# Editing a nanobody against HypA

The target was the nickel metallochaperone HypA from Anaerolineae, possibly a single domain of it: MQPIKARISQEINVAAVPTITVGTEFTVSLIKPVEGWSRCEGLPVYTVWNFEYELLERPRHQCTNSRCGAMFTLTEGDRCPVCTYPIKEVPRGNNNG

The starting binder was a 113-residue nanobody: QVQLQESGGGLVQAGGSLRLSCAASGNTFSINDLGWYRQAPGKEREFVAAILSNGRTYYADSVKGRFTISRDNAKNTVYLQMNSLKPEDTAVYYCASRYDLYWGQGTQVTVSS

Co-folded model of the target and the binder:
């Protein structure tokens, strides 16, 4: 999976971890909209709640299973890494951003 | 390190209420962001509610207006007040700081119709 650029929008406080401040840039690899969290890299934690950050770039793919809906960017394959359902491309926004 | 233990689950009739408790241990509870998740048989674990260390709260749409999350920093405890319970609220409820780092064992909530 390719990393997806993101930025912290809510301060994160976890025991034994320095405070992660608003505006900190990092990456997510697996976004789970039903479960409400994402796997991340570039932070001293492995996951973030989906309300704690904003995306700086869009995920390219989404699982077609409505009970999963996971979002990610694959360089190869056509199956969801979570539930093995087929994937679809996520549409681009209207304003070539 | 944070350790979490849920309590307060049980069997309740539809329309009833339950209050779940999550006791946190460790010397940093007052700065930890905590939340509740639930998992019903055959479903993915889903977000229910969160309370941040600054007191801000978040709710899944399916529970807004019925569930209230709160915290008591003096007791190192987070509460989930569940009102107007429905059979579809039946699940194991987990208290968690982050999905992969700190989870409790879960407490069963069963709502009969």
């Amino acid at each position: 999976m390719q990393p997806i650029k993101a930025r912290i929008s809510q301060e994160i406080n976890v025991a034994a971890v320095p405070t992660i401040t608003v505006g900190t840039e990092f990456t997510v690899s697996l976004i789970k909209p039903v479960e409400g969290w994402s796997r991340c890299e570039g932070l001293p934690v492995y996951t973030v709640w989906n309300f704690e950050y904003e995306l700086l770039e869009r995920p390219r793919h989404q699982c077609t299973n409505s009970r999963c809906g996971a979002m990610f960017t694959l360089t190869e394959g056509d199956r969801c890494p979570v539930c093995t359902y087929p994937i679809k491309e996520v549409p681009r926004g209207n304003n070539n951003g | 390190q944070v350790q979490l233990q849920e309590s307060g689950g049980g069997l309740v009739q539809a329309g009833g209420s339950l209050r779940l408790s999550c006791a946190a241990s460790g010397n940093t509870f007052s700065i930890n962001d905590l939340g509740w998740y639930r998992q019903a048989p055959g479903k993915e674990r889903e977000f229910v509610a969160a309370i941040l260390s600054n007191g801000r709260t978040y709710y899944a749409d399916s529970v807004k207006g019925r569930f209230t999350i709160s915290r008591d920093n003096a007791k190192n405890t987070v509460y989930l007040q569940m009102n107007s319970l429905k059979p579809e609220d039946t699940a194991v409820y987990y208290c968690a700081s982050r999905y992969d780092l700190y989870w409790g064992q879960g407490t069963q909530v069963t709502v009969s119709s």

The site combined a target loop, Gln10 to Ala15, with strands bearing Trp37, Thr47 and Trp49 and a helical stretch holding Phe51 and Glu52. The binder met it with framework residues and its three variable loops, CDR1 to CDR3. Numbering is sequential along each chain, without antibody conventions.

All structures and binding effects here were computed, not observed. Each candidate was compared with the template, the best design up to that point.

## D33Y

Predicted engagement of the target waned with D33Y. In CDR1, Asp33 had formed a backbone hydrogen bond with target Asn13 and packed against target Trp49. Tyrosine removed a negative charge near target Glu52, yet no reliable pose emerged, suggesting that the ring was too bulky.

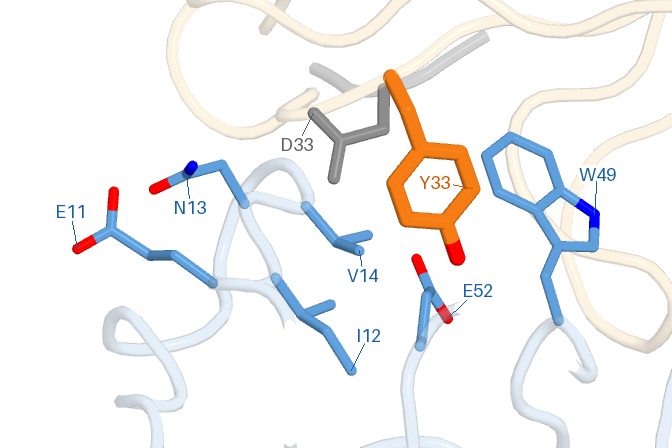
D33Y overlaid on the earlier pose, with the old side chain gray, the new orange, and target residues including Asn13, Trp49 and Glu52 blue. Throughout, dashed lines are the polar contacts of just the one model drawn; the discussion ignores those that don't recur across predictions.

## L101M

I'd call L101M neutral for predicted binding. Leu101 in CDR3 had rested against target Val14, which methionine only grazed, so that contact seemed to matter little. The template kept leucine.

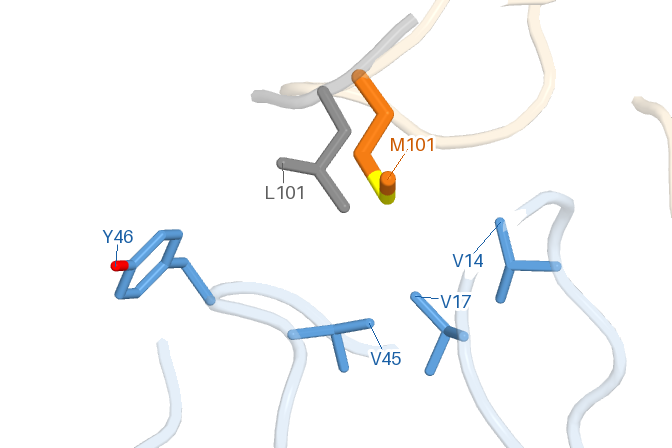
L101M beside target Val14, Val17, Val45 and Tyr46.

## Y99L

Y99L yielded a tighter predicted binder and became the template. Tyr99 in CDR3 had packed against target Trp37; leucine kept that contact and took over target Thr47 from binder Asp100. Binder Phe47 also gained target Trp49. A compact, branched hydrocarbon probably fitted this strand surface better than a flat ring.

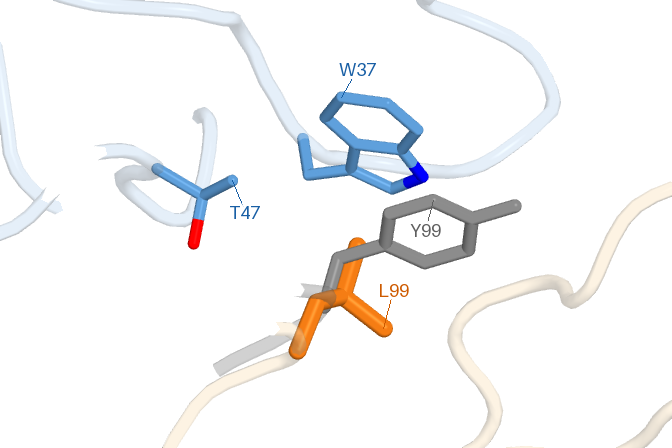
Y99L with target Trp37 and Thr47.

## I31V, L52K and R98G

Carrying I31V, L52K and R98G, the modelled complex appeared more stable, and all three edits entered the template. In CDR2, Leu52 had packed against target Gln10 and Phe51. Lysine retained Phe51 while adding a hydrogen bond to the target's Glu11 backbone and a salt bridge to its Glu52. That bridge had belonged to Arg98 in CDR3, whose replacement by glycine also gave up packing on target Trp49. Position 31 in CDR1 remained peripheral.

Elsewhere, binder Ser97 gained a hydrogen bond to the target's Ala15 backbone, while binder Asn32 and Arg56 lost hydrogen bonds. Lysine's long, positively tipped chain plausibly suited this partly aromatic, partly acidic spot, but no edit could be credited separately.

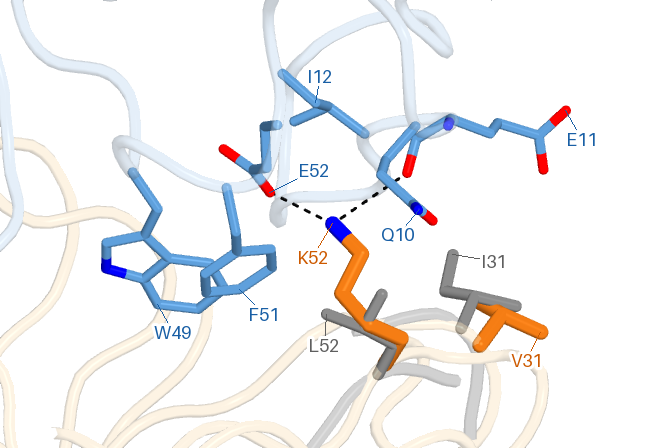
L52K and I31V with target Gln10, Glu11, Phe51 and Glu52.

## L99I

Against the template, L99I likely tied on binding. Both isomers packed against target Trp37 and Thr47, although binder Lys52 lost its contact with target Phe51. Leucine stayed.

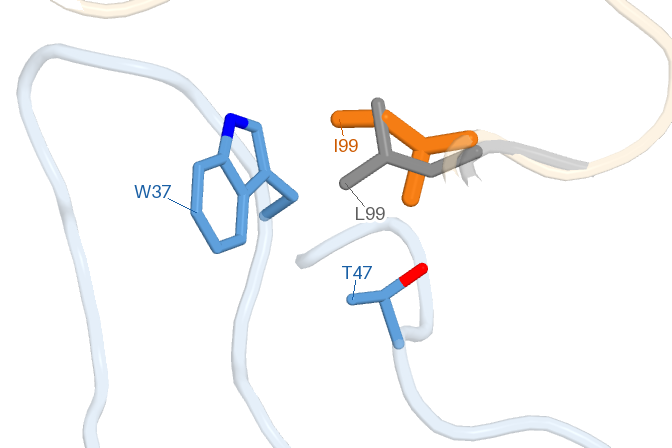
L99I with target Trp37 and Thr47.

## D33F, S97A and L99D

Predicted engagement fell sharply with D33F, S97A and L99D, leaving no dependable pose. Phenylalanine could not match Asp33's side-chain hydrogen bond to the target's Asn13 backbone. Alanine removed the hydroxyl from Ser97, the partner of target Ala15, and aspartate put a charge where Leu99 had met target Trp37. Any of these could have contributed.

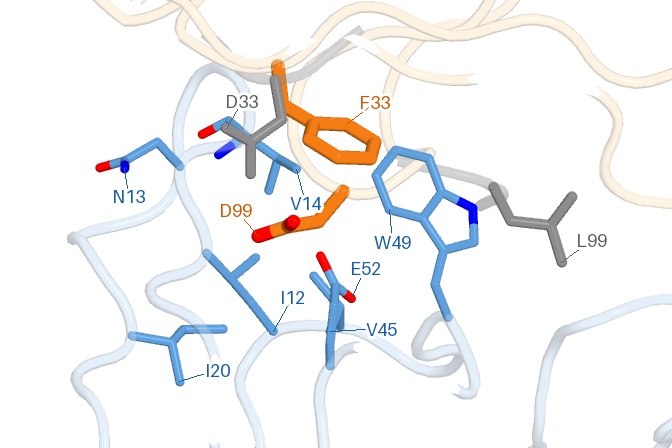
D33F and L99D overlaid on the earlier pose, with target Asn13, Val45, Trp49 and Glu52.

## N32G

I'd judge N32G neutral for computed binding. Asn32 in CDR1 had leaned on target Ala15, whereas glycine merely brushed target Asn13. The side chain seemed dispensable, but the template was unchanged.

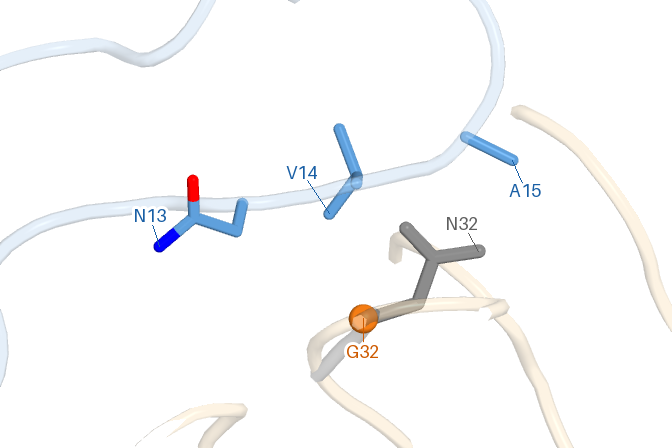
N32G beside target Asn13, Val14 and Ala15.

## Y58N, L99Y and L101G

Together, Y58N, L99Y and L101G yielded a much looser predicted binder. In CDR2, Tyr58 had hydrogen-bonded to target Gln10 and packed against target Phe51; asparagine kept only the packing. Tyr99 met target Val45 instead of Trp37 and Thr47, Gly101 lost target Val14, and Ser97's bond to target Ala15 disappeared. With both loops disturbed, the cause could not be assigned.

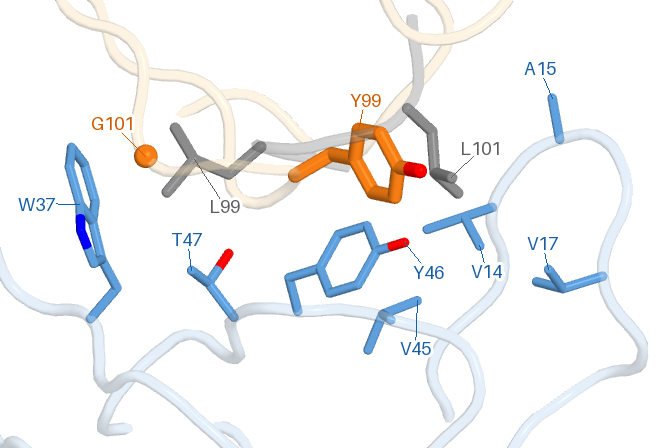
L99Y and L101G with target Val14, Trp37, Val45 and Thr47.

## N32R, K52Y and Y58D

Carrying N32R, K52Y and Y58D, the modelled complex appeared far less stable and had no convincing pose. Tyrosine could not reproduce Lys52's salt bridge to target Glu52, aspartate lacked Tyr58's ring and reach, and arginine added bulk where Asn32 had touched target Ala15. Their separate costs were unknown.

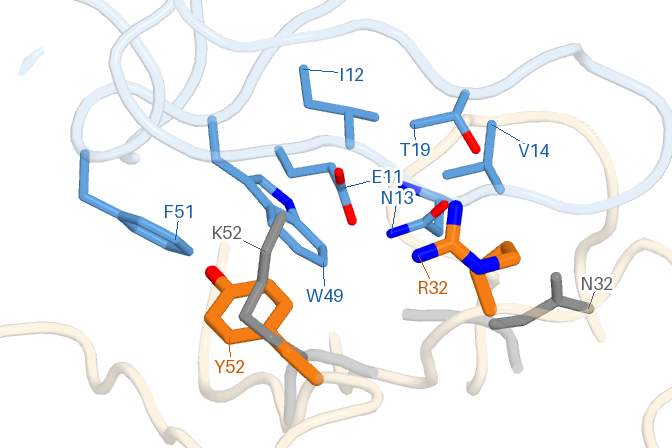
K52Y and N32R overlaid on the earlier pose, with target Glu11, Asn13, Trp49 and Phe51.

## Y58N

On its own, Y58N likely lost to the template on binding by a wide margin. The pose shifted, and Asn58 only skimmed target Val34 and Glu35, abandoning Gln10 and Phe51. Binder Lys52 also left target Phe51. Tyr58 thus looked like an anchor that a short polar side chain could not replace.

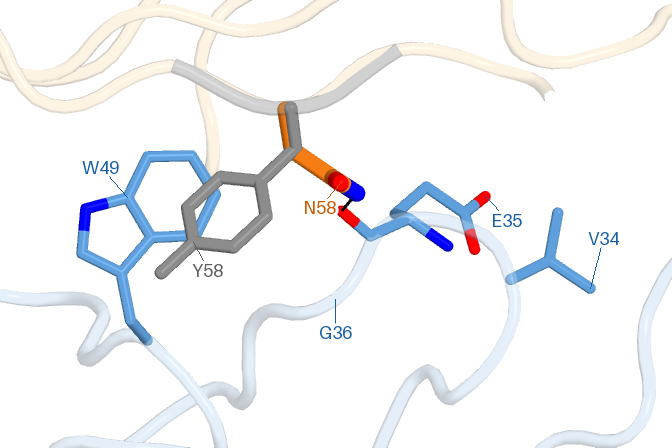
Y58N with the old binder overlaid on the new pose, near target Val34, Glu35 and Trp49.

## Y58L

Predicted engagement dropped steeply with Y58L, and no trustworthy pose was found. Leucine offered a nonpolar surface, but neither an aromatic ring for target Phe51 nor a hydroxyl for target Gln10. Hydrophobicity alone was apparently insufficient.

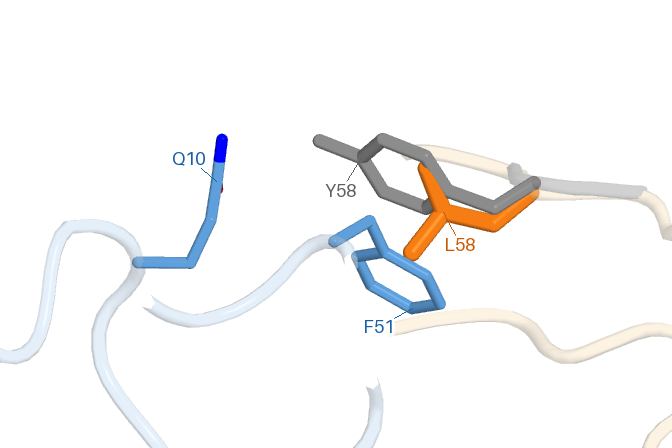
Y58L overlaid on the earlier pose, with target Gln10 and Phe51.

## L99I, D100P and L101D

I'd call L99I with D100P and L101D a winner for predicted binding, and this candidate became the template. Ile99 kept target Trp37 and Thr47 and reached Val48 and Trp49 too. Asp100 had bonded to the target's Tyr46 backbone and Leu101 had touched target Val14, but neither replacement made lasting contact. Framework Tyr37 and Arg45 gained packing against target Trp37.

Because L99I alone had tied, the gain probably depended on one or both neighboring edits. Proline restricts the backbone and may have helped seat the isoleucine, although no candidate isolated that effect.

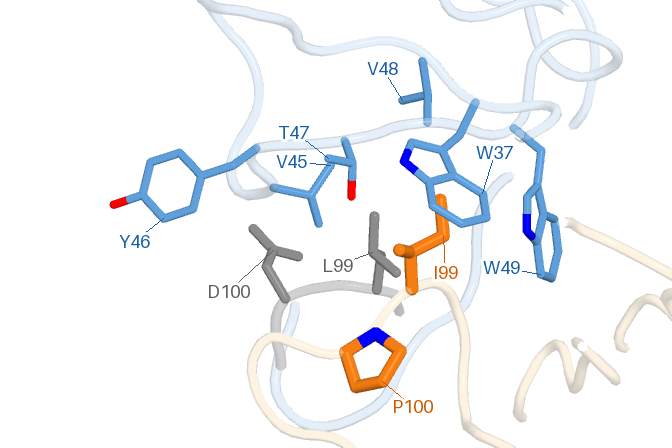
L99I and D100P with target Trp37 and Tyr46 through Trp49.

## G35K, A50V and S97R

Applied to this binder, G35K, A50V and S97R yielded far looser predicted binding, without a credible pose. Gly35 in CDR1 had lain at the edge of target Trp49, Ala50 in CDR2 had packed against target Trp49 and Phe51, and Ser97 had bonded to target Ala15. Every replacement was larger, making crowding a plausible explanation.

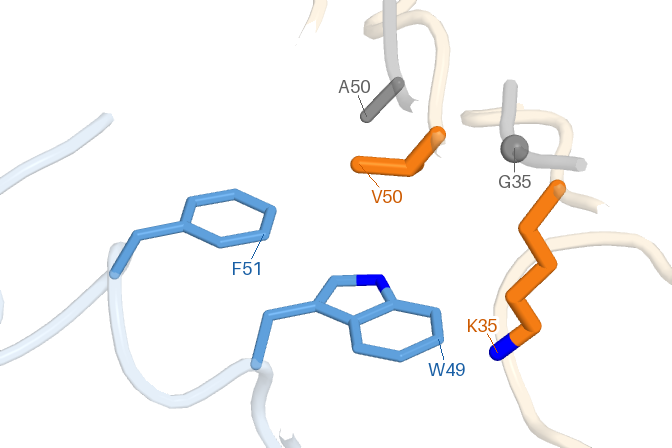
A50V and G35K with target Trp49 and Phe51.

## D33F, G35N and G98E

With D33F, G35N and G98E, the modelled complex appeared much less stable, and its pose was unresolved. A ring again replaced Asp33, the partner of target Asn13, while two glycines bordering target Trp49 acquired side chains. Bulk, or added negative charge near target Glu52, may have interfered.

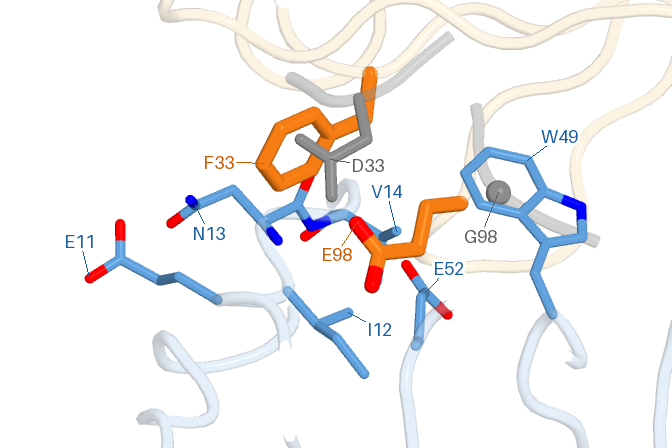
D33F and G98E overlaid on the earlier pose, with target Asn13, Val14, Trp49 and Glu52.

## N32Y, D33K and Y58D

Against the template, N32Y, D33K and Y58D likely lost heavily on binding, giving no reliable pose. Lys33 might have complemented target Glu52, but it sacrificed aspartate's side-chain bond to target Asn13. Tyr32 enlarged a marginal residue, and Asp58 removed the tyrosine serving target Gln10 and Phe51. That last loss prevented any clean reading of the charge reversal.

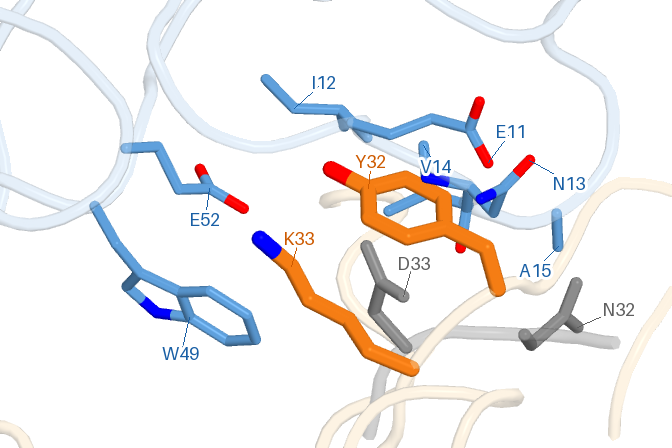
D33K and N32Y overlaid on the earlier pose, with target Asn13, Ala15, Trp49 and Glu52.

## L34I, Y58R and I99L

Predicted engagement weakened greatly with L34I, Y58R and I99L, and the binder could not be placed with confidence. Leu34 in CDR1 had only grazed target Trp49, whereas Ile99 had packed broadly across the target's strands. Earlier results made the loss of Tyr58 a leading suspect, but the other edits could also have mattered.

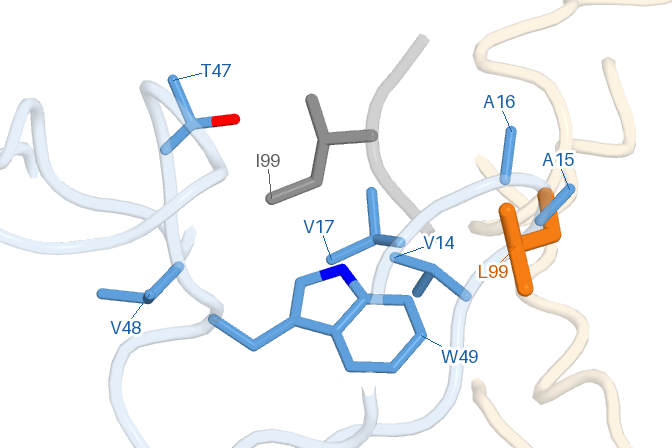
I99L overlaid on the earlier pose, with target Val14, Thr47, Val48 and Trp49.

## The final design

The best design carried I31V, L52K, R98G, Y99I, D100P and L101D: QVQLQESGGGLVQAGGSLRLSCAASGNTFSVNDLGWYRQAPGKEREFVAAIKSNGRTYYADSVKGRFTISRDNAKNTVYLQMNSLKPEDTAVYYCASGIPDYWGQGTQVTVSS

It had a confidently modelled interface and was predicted to bind far better than the starting nanobody.

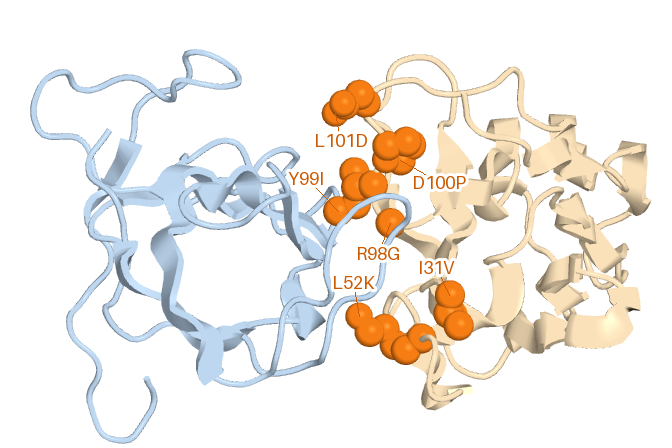
The final complex, with the target pale blue, the binder pale orange and changed side chains as orange spheres.

## What this target wants

The predictions favored covering the target's aromatic patch of Trp37, Trp49 and Phe51 with framework Tyr37, Arg45 and Phe47, a small Ala50, and a branched hydrocarbon at binder position 99. Isoleucine did best there when accompanied by Pro100 and Asp101.

Around that patch, they favored binder Tyr58 for target Gln10 and Phe51, and binder Asp33 for target Asn13, despite the nearby negative charge. The favored design also paired binder Lys52 with target Glu11 and Glu52, Ser53 with target Asn13, and Ser97 with target Ala15, though these were never tested singly. Binder positions 32 and 101 seemed more forgiving.

The predictions argued most clearly against replacing Tyr58 or putting a ring at binder position 33. Less directly, from combined edits, they discouraged enlarging the small binder residues at 35, 50, 97 and 98, or placing a charge at 99.